# Substitutions in a minibinder against the MATH domain of Xenopus laevis speckle-type POZ protein-like

Target sequence: KFSYMWTINNFSFCREETGEVLKSSSFSSGPNDKLKWCLRVNPKGLDDESKDYLSLYLLLVSCPKNEVRAKFKFSLLNSKNEETKAMESQRAYRFVQGKDWGFKKYIRRDFLLDEANGLLPDDKLTLYCEV

Starting binder sequence: GEPVKIKAVVNDGKGTVEIEINDNFAKDKESIRDLAADIAEDVAEEYKSKGIPVESIDLFVYLTEDDKKKLIAKYYREGNKLVEQ

Here is the predicted structure of the unmutated complex.
């Protein structure tokens, strides 16, 4: 069990078109852990069907074994640093190196960009992942 | 809602597995195939551990939207091979 926080600055200026991706730095559960993960986000969705959404995925970057099975949870941190909009895998999924799992329609872009919802303080999107 | 719901029935060594995924979880054809293969293996292994051998499995993958479901993929597993139908 471990977590990773990824803050994307200047989110409203993201130029990624549908299908284009942003990748976080790699992370692991500790300095001696050879499992390396990263987050992938599609700011305008993975495909045309999801173009009104942000897509969010957990990617296994490297793994010393053939596979790993993991449960995962994504959430956003609001202006009060509180978790919101949580989505969980609810079961473990099989990851091999280079495989990701996640949610194609994690959150609607119009909801995220609406300042009344408090999800982009100072135009920063903070994603939180628990593995 | 749950990203994936699974129902499995096995009769006379023949399994029928229905997989429902929500439109949030559906990604691409390769990921749907990977999911089906993983579930088929899990089902076969579970029944084998109970002394019930599973010789083949028909898998049906449905996309669920607004309480409606649409068949989006069919697979057949025999041995350790999965074939799209």
């Amino acid at each position: 069990k471990f977590s990773y926080m990824w803050t994307i600055n200047n989110f409203s200026f993201c130029r990624e078109e549908t299908g284009e991706v942003l990748k976080s730095s790699s992370f692991s559960s500790g300095p001696n852990d050879k499992l390396k993960w990263c987050l992938r986000v599609n700011p305008k969705g993975l495909d045309d069907e999801s173009k009104d959404y942000l897509s969010l995925y957990l990617l296994l970057v490297s793994c010393p074994k053939n596979e790993v099975r993991a449960k995962f949870k994504f959430s956003l941190l609001n202006s009060k640093n509180e978790e919101t909009k949580a989505m969980e895998s609810q079961r473990a999924y099989r990851f091999v190196q280079g495989k990701d799992w996640g949610f194609k329609k994690y959150i609607r872009r119009d909801f995220l960009l609406d300042e009344a919802n408090g999800l982009l303080p100072d135009d920063k999107l903070t994603l939180y992942c628990e593995v | 809602g749950e990203p994936v719901k699974i129902k499995a029935v096995v009769n006379d060594g023949k399994g029928t597995v229905e997989i429902e995924i929500n439109d949030n979880f559906a990604k691409d054809k390769e990921s749907i195939r990977d999911l089906a293969a993983d579930i088929a293996e899990d089902v076969a292994e579970e029944y084998k551990s109970k002394g019930i051998p599973v010789e083949s499995i028909d898998l049906f993958v449905y996309l669920t939207e607004d309480d409606k479901k649409k068949l989006i993929a069919k697979y057949y597993r025999e041995g350790n091979k999965l074939v799209e139908q």

The site on this MATH domain has an aromatic patch (Y93, W101, F103) bordered by basic residues (R69, R91, R94, K99, K104, K105). The 85-residue binder covers it with its N-terminus, a loop containing N24, F25 and K27, and the acidic face of helix 1.

All structures, and all effects on binding, are computed rather than measured. Each mutant is built on and compared with the current lead, initially the starting binder, and its substitutions carry forward only where stated.

(1) E2P changes an N-terminal residue that grazes target Q90, and S31D a helix 1 serine that hydrogen-bonds to target K99. The predicted binding outcome is a gain, and both are kept. P2 still only grazes Q90, while D31 forms a salt bridge with K99 and rests against target W101. The new charge pair is a plausible cause, although this mutant does not separate the substitutions.

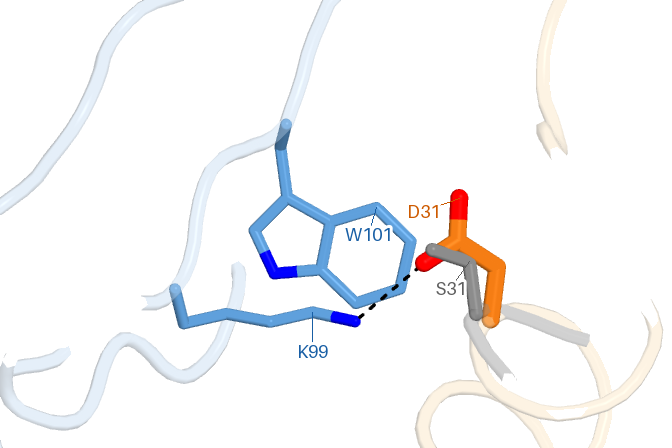
S31D with target K99 and W101, showing the old side chain in gray, the new one in orange and target residues in blue. Dashes in these pictures mark polar contacts in a single prediction; the description keeps to bonds found in a majority of the models.

(2) I6D puts an acid in strand 1, where isoleucine lies just within reach of target R91. Modelled with the target, the variant seems no different as a binder. D6 finds no stable partner, and binder D38 loses its salt bridges, so an acid merely near an arginine appears insufficient.

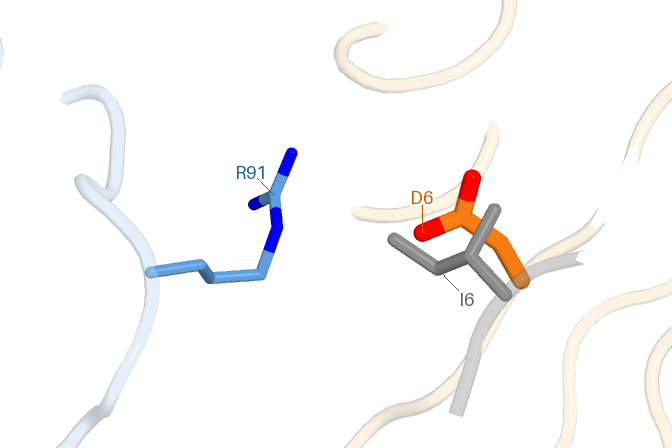
I6D with target R91.

(3) L35I and D38W alter helix 1, where L35 contacts target Y93, and D38 pairs with target R69 and R91 and touches R94. They are predicted to leave binding about as tight. I35 shifts to target W101, and W38 lies across target R69, A92, Y93 and R94. Added packing may offset the lost salt bridges.

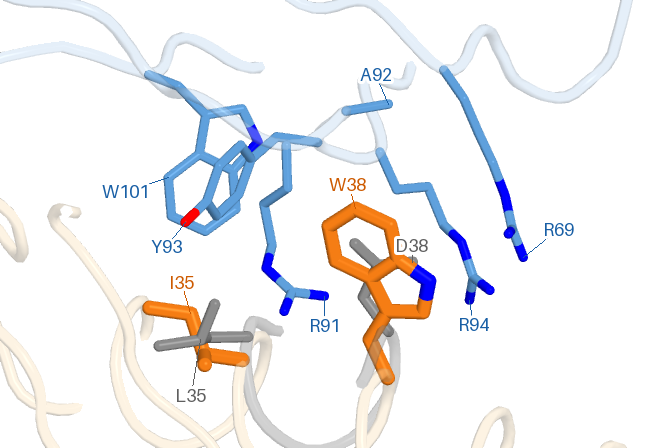
D38W and L35I with target R69, R91, Y93, R94 and W101.

(4) A26V enlarges a loop residue that scarcely reaches target K104. Against the current lead, the computed outcome is a large gain in binding, and V26 is kept. Its own contact remains marginal, while binder L35 now meets target W101. The contacts do not explain so large an effect; the branched side chain may steady the loop.

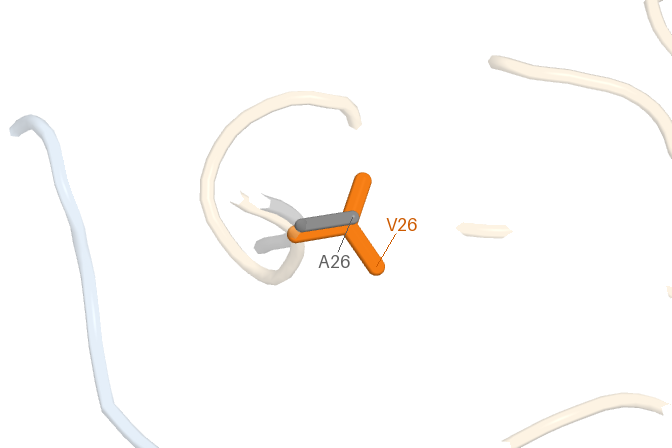
A26V, with no target residue near enough to draw.

(5) D38V removes a helix acid that pairs with target R69 and hydrogen-bonds to the backbone of target R94. The modelled variant seems to bind as well as the current lead. V38 simply rests against R94, and binder D34 switches its salt bridge from target K99 to R94. The charge at position 38 appears dispensable.

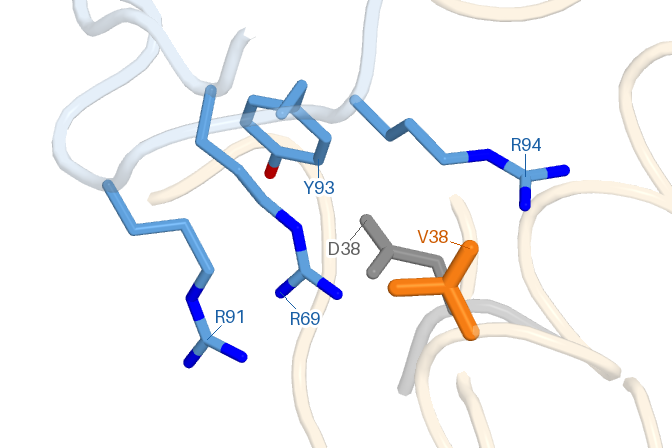
D38V with target R69, R91, Y93 and R94.

(6) N24Q, F25R and D42W come together. N24 hydrogen-bonds to the target backbone at K104 and K105, F25 sits among target F72, Y93, W101 and F103, and D42 in helix 1 pairs with target R69 and R91. The mutant is predicted to bind far less tightly. No reliable pose emerges, so its contacts are unknown. Arginine in the aromatic patch is likely costly, but any of the three could contribute.

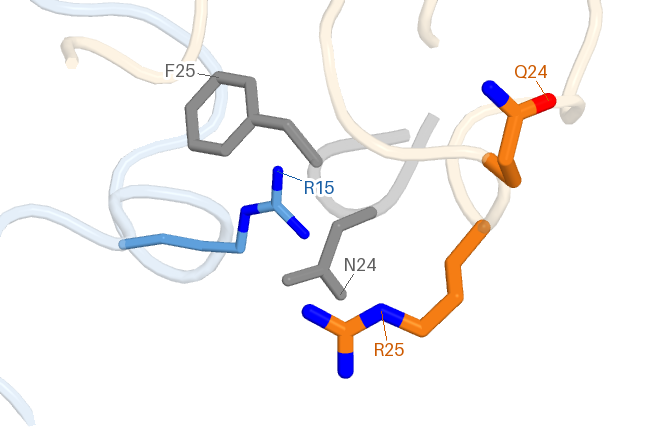
N24Q and F25R with target R15, the old binder superimposed on the new pose.

(7) D31V and D38Q neutralize the helix acids paired with target K99 and R69, respectively. The predicted outcome is a large loss of binding. V31 hardly reaches target K99 or W101, Q38 bonds to the backbone of target A92 and R94, and binder N24 loses hydrogen bonds. Since position 38 tolerates other neutral residues, D31V is the likelier cause.

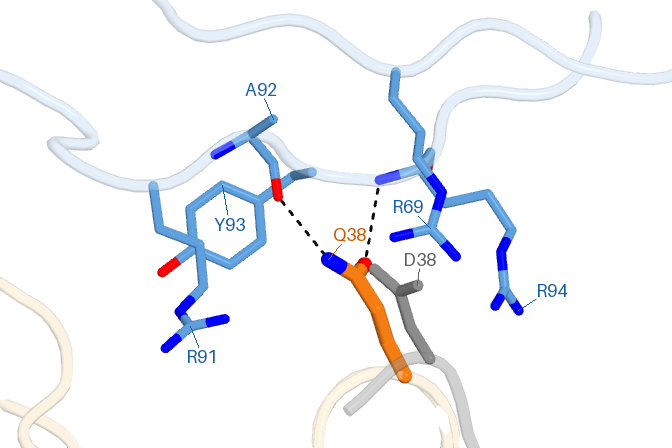
D38Q with target R69, A92, Y93 and R94.

(8) N24R and F25T replace the loop residues on the target's K104–K105 backbone and aromatic patch, while D34Y replaces a helix acid contacting target K99 and W101. In the model, this variant is a far weaker binder. It cannot be placed on the target with confidence. As in mutant 6, positions 24 and 25 both change, suggesting that this loop anchors the complex.

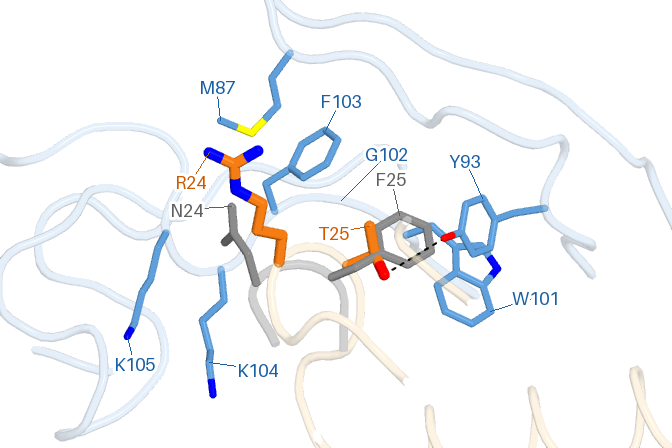
N24R and F25T with target Y93, W101, F103, K104 and K105.

(9) P2E restores the starting glutamate where proline grazes target Q90. Binding is expected to stay about as tight. E2 now lies against Q90, while binder P3 loses that contact. This indifference suggests that S31D supplies the gain in mutant 1.

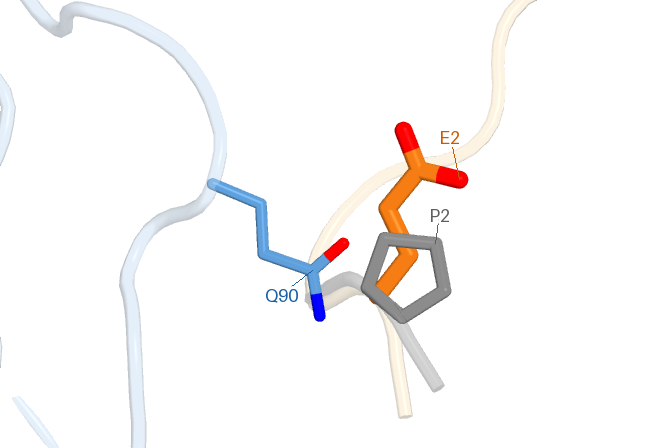
P2E with target Q90.

(10) N24E, D31Y and E41W replace, respectively, the asparagine bonded to the target backbone, the partner of target K99, and a helix acid at the fringe of target R69. Relative to the current lead, the computed outcome is a large loss. E24 keeps main-chain hydrogen bonding but leaves target F103. Y31 contacts target W101 and G102 but cannot form the K99 salt bridge, and W41 remains peripheral. The changes at both 24 and 31 may contribute.

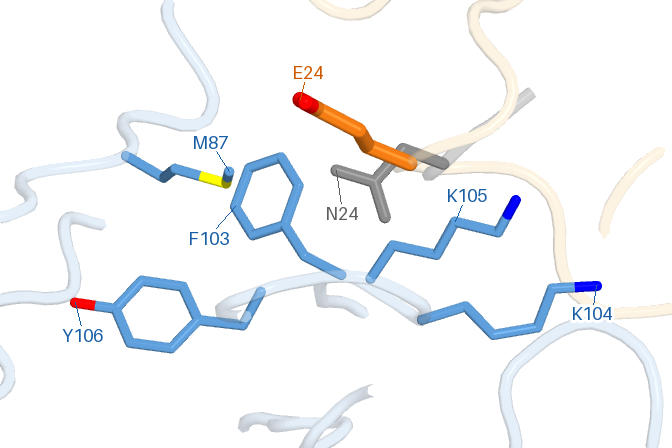
N24E with target F103, K104 and K105.

(11) F25I removes the ring from the target's aromatic patch, and D42Y the acid paired with target R69 and R91. The modelled variant appears to be a weaker binder. I25 keeps target Y93 and F103 but misses F72 and W101, and Y42 has no lasting contact. Poorer filling of the patch, lost charge pairing or both could be responsible.

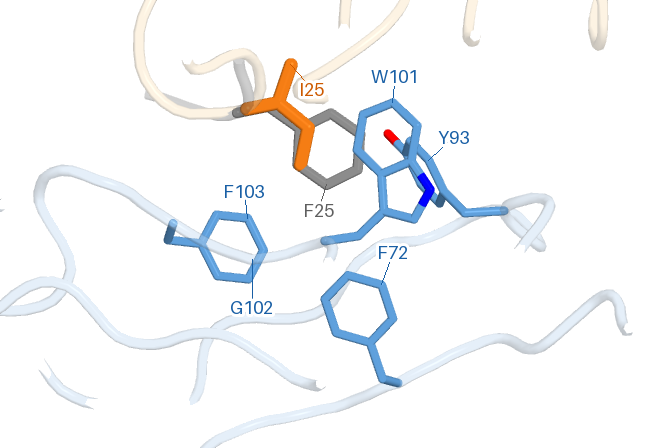
F25I with target F72, Y93, W101 and F103.

(12) P3F replaces an N-terminal proline resting on target S89, Q90 and F103. The prediction is that it probably leaves binding less tight. F3 contacts target M87 and F103, while binder V4 leaves target Y93 and binder F25 leaves target F72. The larger ring may disturb the seating of these residues.

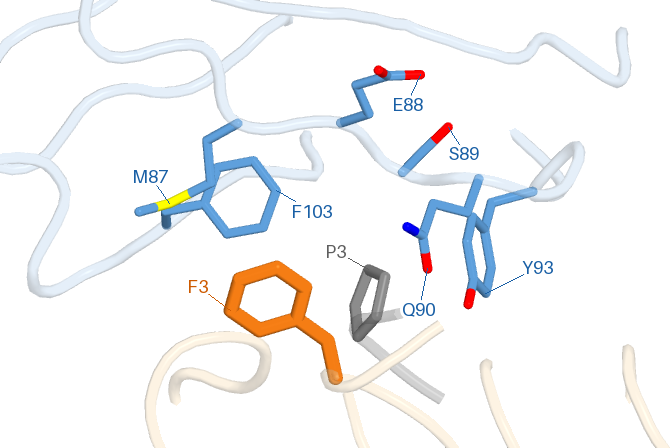
P3F with target M87, S89, Q90 and F103.

(13) P3K changes the same proline, and K27N a loop lysine that lies along target L46 and Y57 and pairs with target D100. The predicted binding outcome is a large loss. K3 has no stable partner, and N27 hydrogen-bonds to Y57 but lacks the salt bridge. Losing either the proline's packing or the charge pair could account for this.

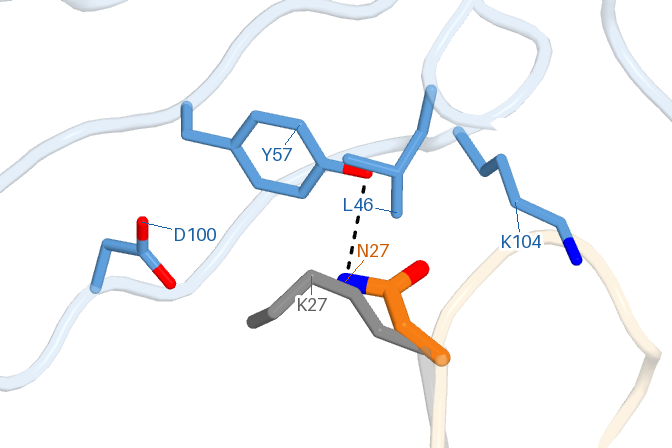
K27N with target L46, Y57, D100 and K104.

(14) N24Q alone lengthens the residue that touches target F103 and bonds to the K104–K105 backbone. Modelled in the complex, the variant seems a weaker binder. Q24 retains some hydrogen bonding but leaves F103, and binder F25 loses target F72. One extra methylene appears enough to shift the loop.

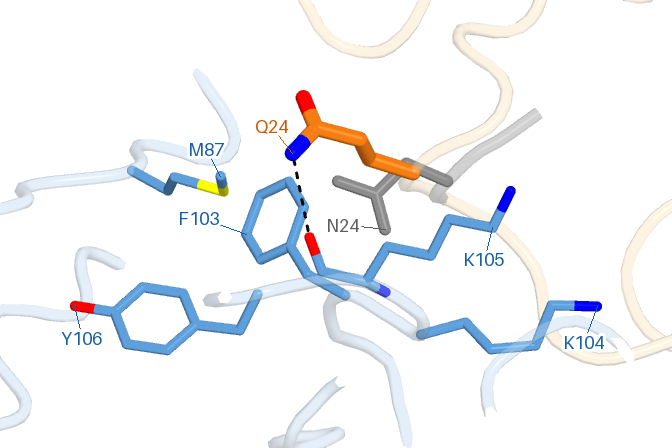
N24Q with target F103, K104 and K105.

(15) P2E, beside target Q90, is combined with A8V and R77F in binder strands 1 and 4, where neither old residue has a steady target contact. The set is predicted to weaken binding. E2 touches Q90, V8 and F77 remain off the interface, and binder F25 again loses target F72. Because P2E alone is neutral, an indirect effect of the strand substitutions is plausible.

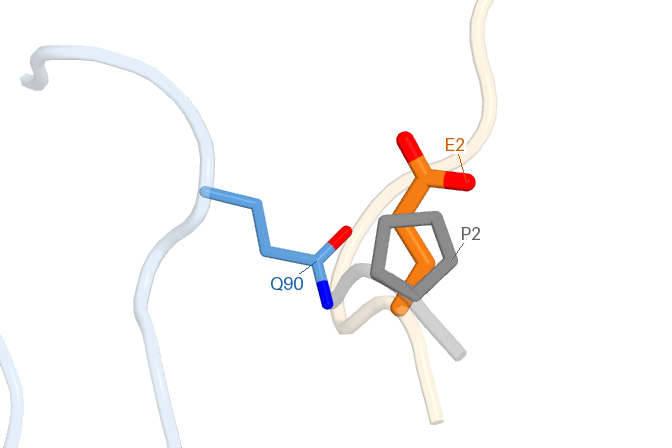
P2E with target Q90.

(16) L35I, D38V and E65K change a leucine on target Y93 and W101, an acid paired with target R69, and a strand 3 residue that grazes target K105. The computed binding outcome is a gain, and all three are kept. I35 preserves the aromatic contacts, V38 touches the target only lightly, and binder I39 reaches target R91. K65 forms a salt bridge with target E49, despite the like charge of K105 nearby. Given mutants 3 and 5, this bridge is an attractive explanation, but E65K is not tested alone.

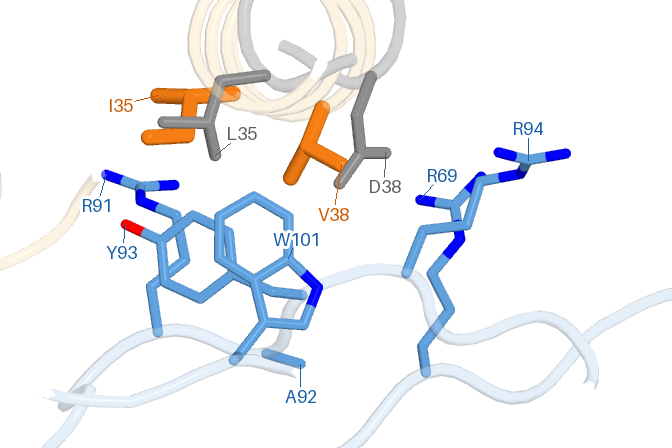
D38V and L35I with target R69, R91, Y93, R94 and W101.

(17) N24A removes the amide that hydrogen-bonds to the target backbone at K104 and K105. The mutant is predicted to bind about as tightly as the current lead. A24 keeps the main-chain bond to K104 and still touches K105. Taken with N24Q, this suggests that small size matters more here than the amide.

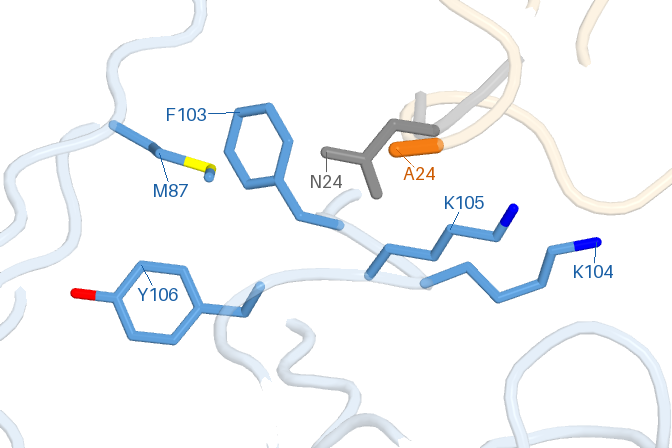
N24A with target F103, K104 and K105.

(18) D31L and E41W remove acids now paired with target K99 and R69, respectively, while V38D restores an acid at a lightly contacting position. The predicted outcome is a large loss of binding. D38 regains R69, W41 leans on that arginine, and L31 keeps only target W101. Binder N24 also loses hydrogen bonds. The missing K99 bridge, shared with mutants 7 and 10, is a likely contributor.

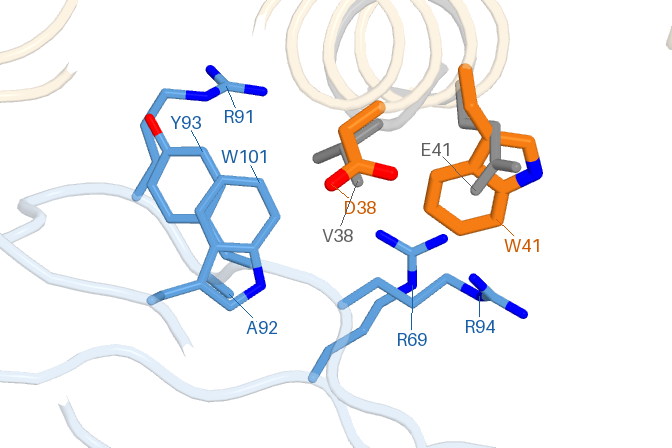
V38D and E41W with target R69, R91, Y93 and R94.

(19) N24W puts a bulky ring in place of the asparagine beside target F103, K104 and K105. The modelled variant is seemingly a weaker binder. W24 reaches target M87 and keeps the main-chain bond to K104, but binder D34 and K65 lose their salt bridges. Since alanine is tolerated, bulk is a likelier cause than the missing amide.

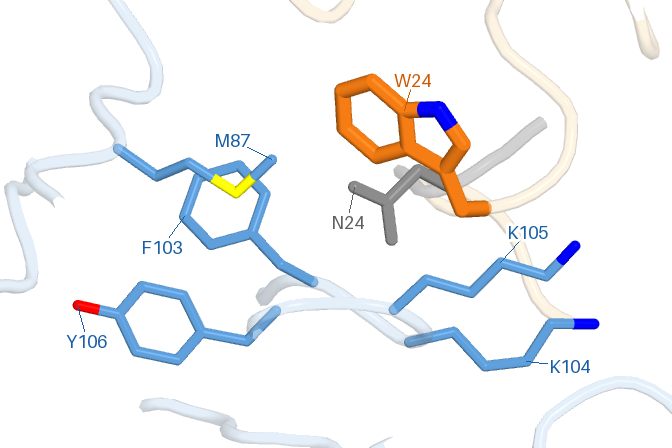
N24W with target M87, F103, K104 and K105.

The best design is mutant 16, which carries E2P, A26V, S31D, L35I, D38V and E65K. It is predicted to bind far better than the starting binder, through a confidently modelled interface.

Final binder sequence: GPPVKIKAVVNDGKGTVEIEINDNFVKDKEDIRDIAAVIAEDVAEEYKSKGIPVESIDLFVYLTKDDKKKLIAKYYREGNKLVEQ

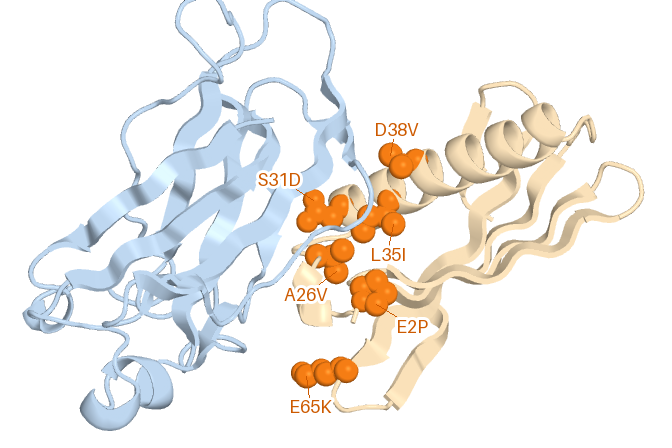
The final complex, with the target in pale blue, the binder in pale orange and side chains that differ from the start as orange spheres.

The predictions favor a binder loop with a small residue at 24 whose main chain bonds to target K104, phenylalanine at 25 against target F72, Y93, W101 and F103, and valine at 26, which apparently acts indirectly. Proline at 3 and leucine or isoleucine at 35 extend the packing. Around this core they favor complementary charges, especially aspartate at 31 facing target K99. Binder K27, D34, E41, D42 and K65 pair with target D100, K99, R69, R91 and E49, respectively, although their separate contributions are unresolved. Binder positions 2, 6 and 38 tolerate change. The predictions argue against enlarging residue 24, replacing F25 or P3, and trading the charge at 31 for hydrophobic bulk.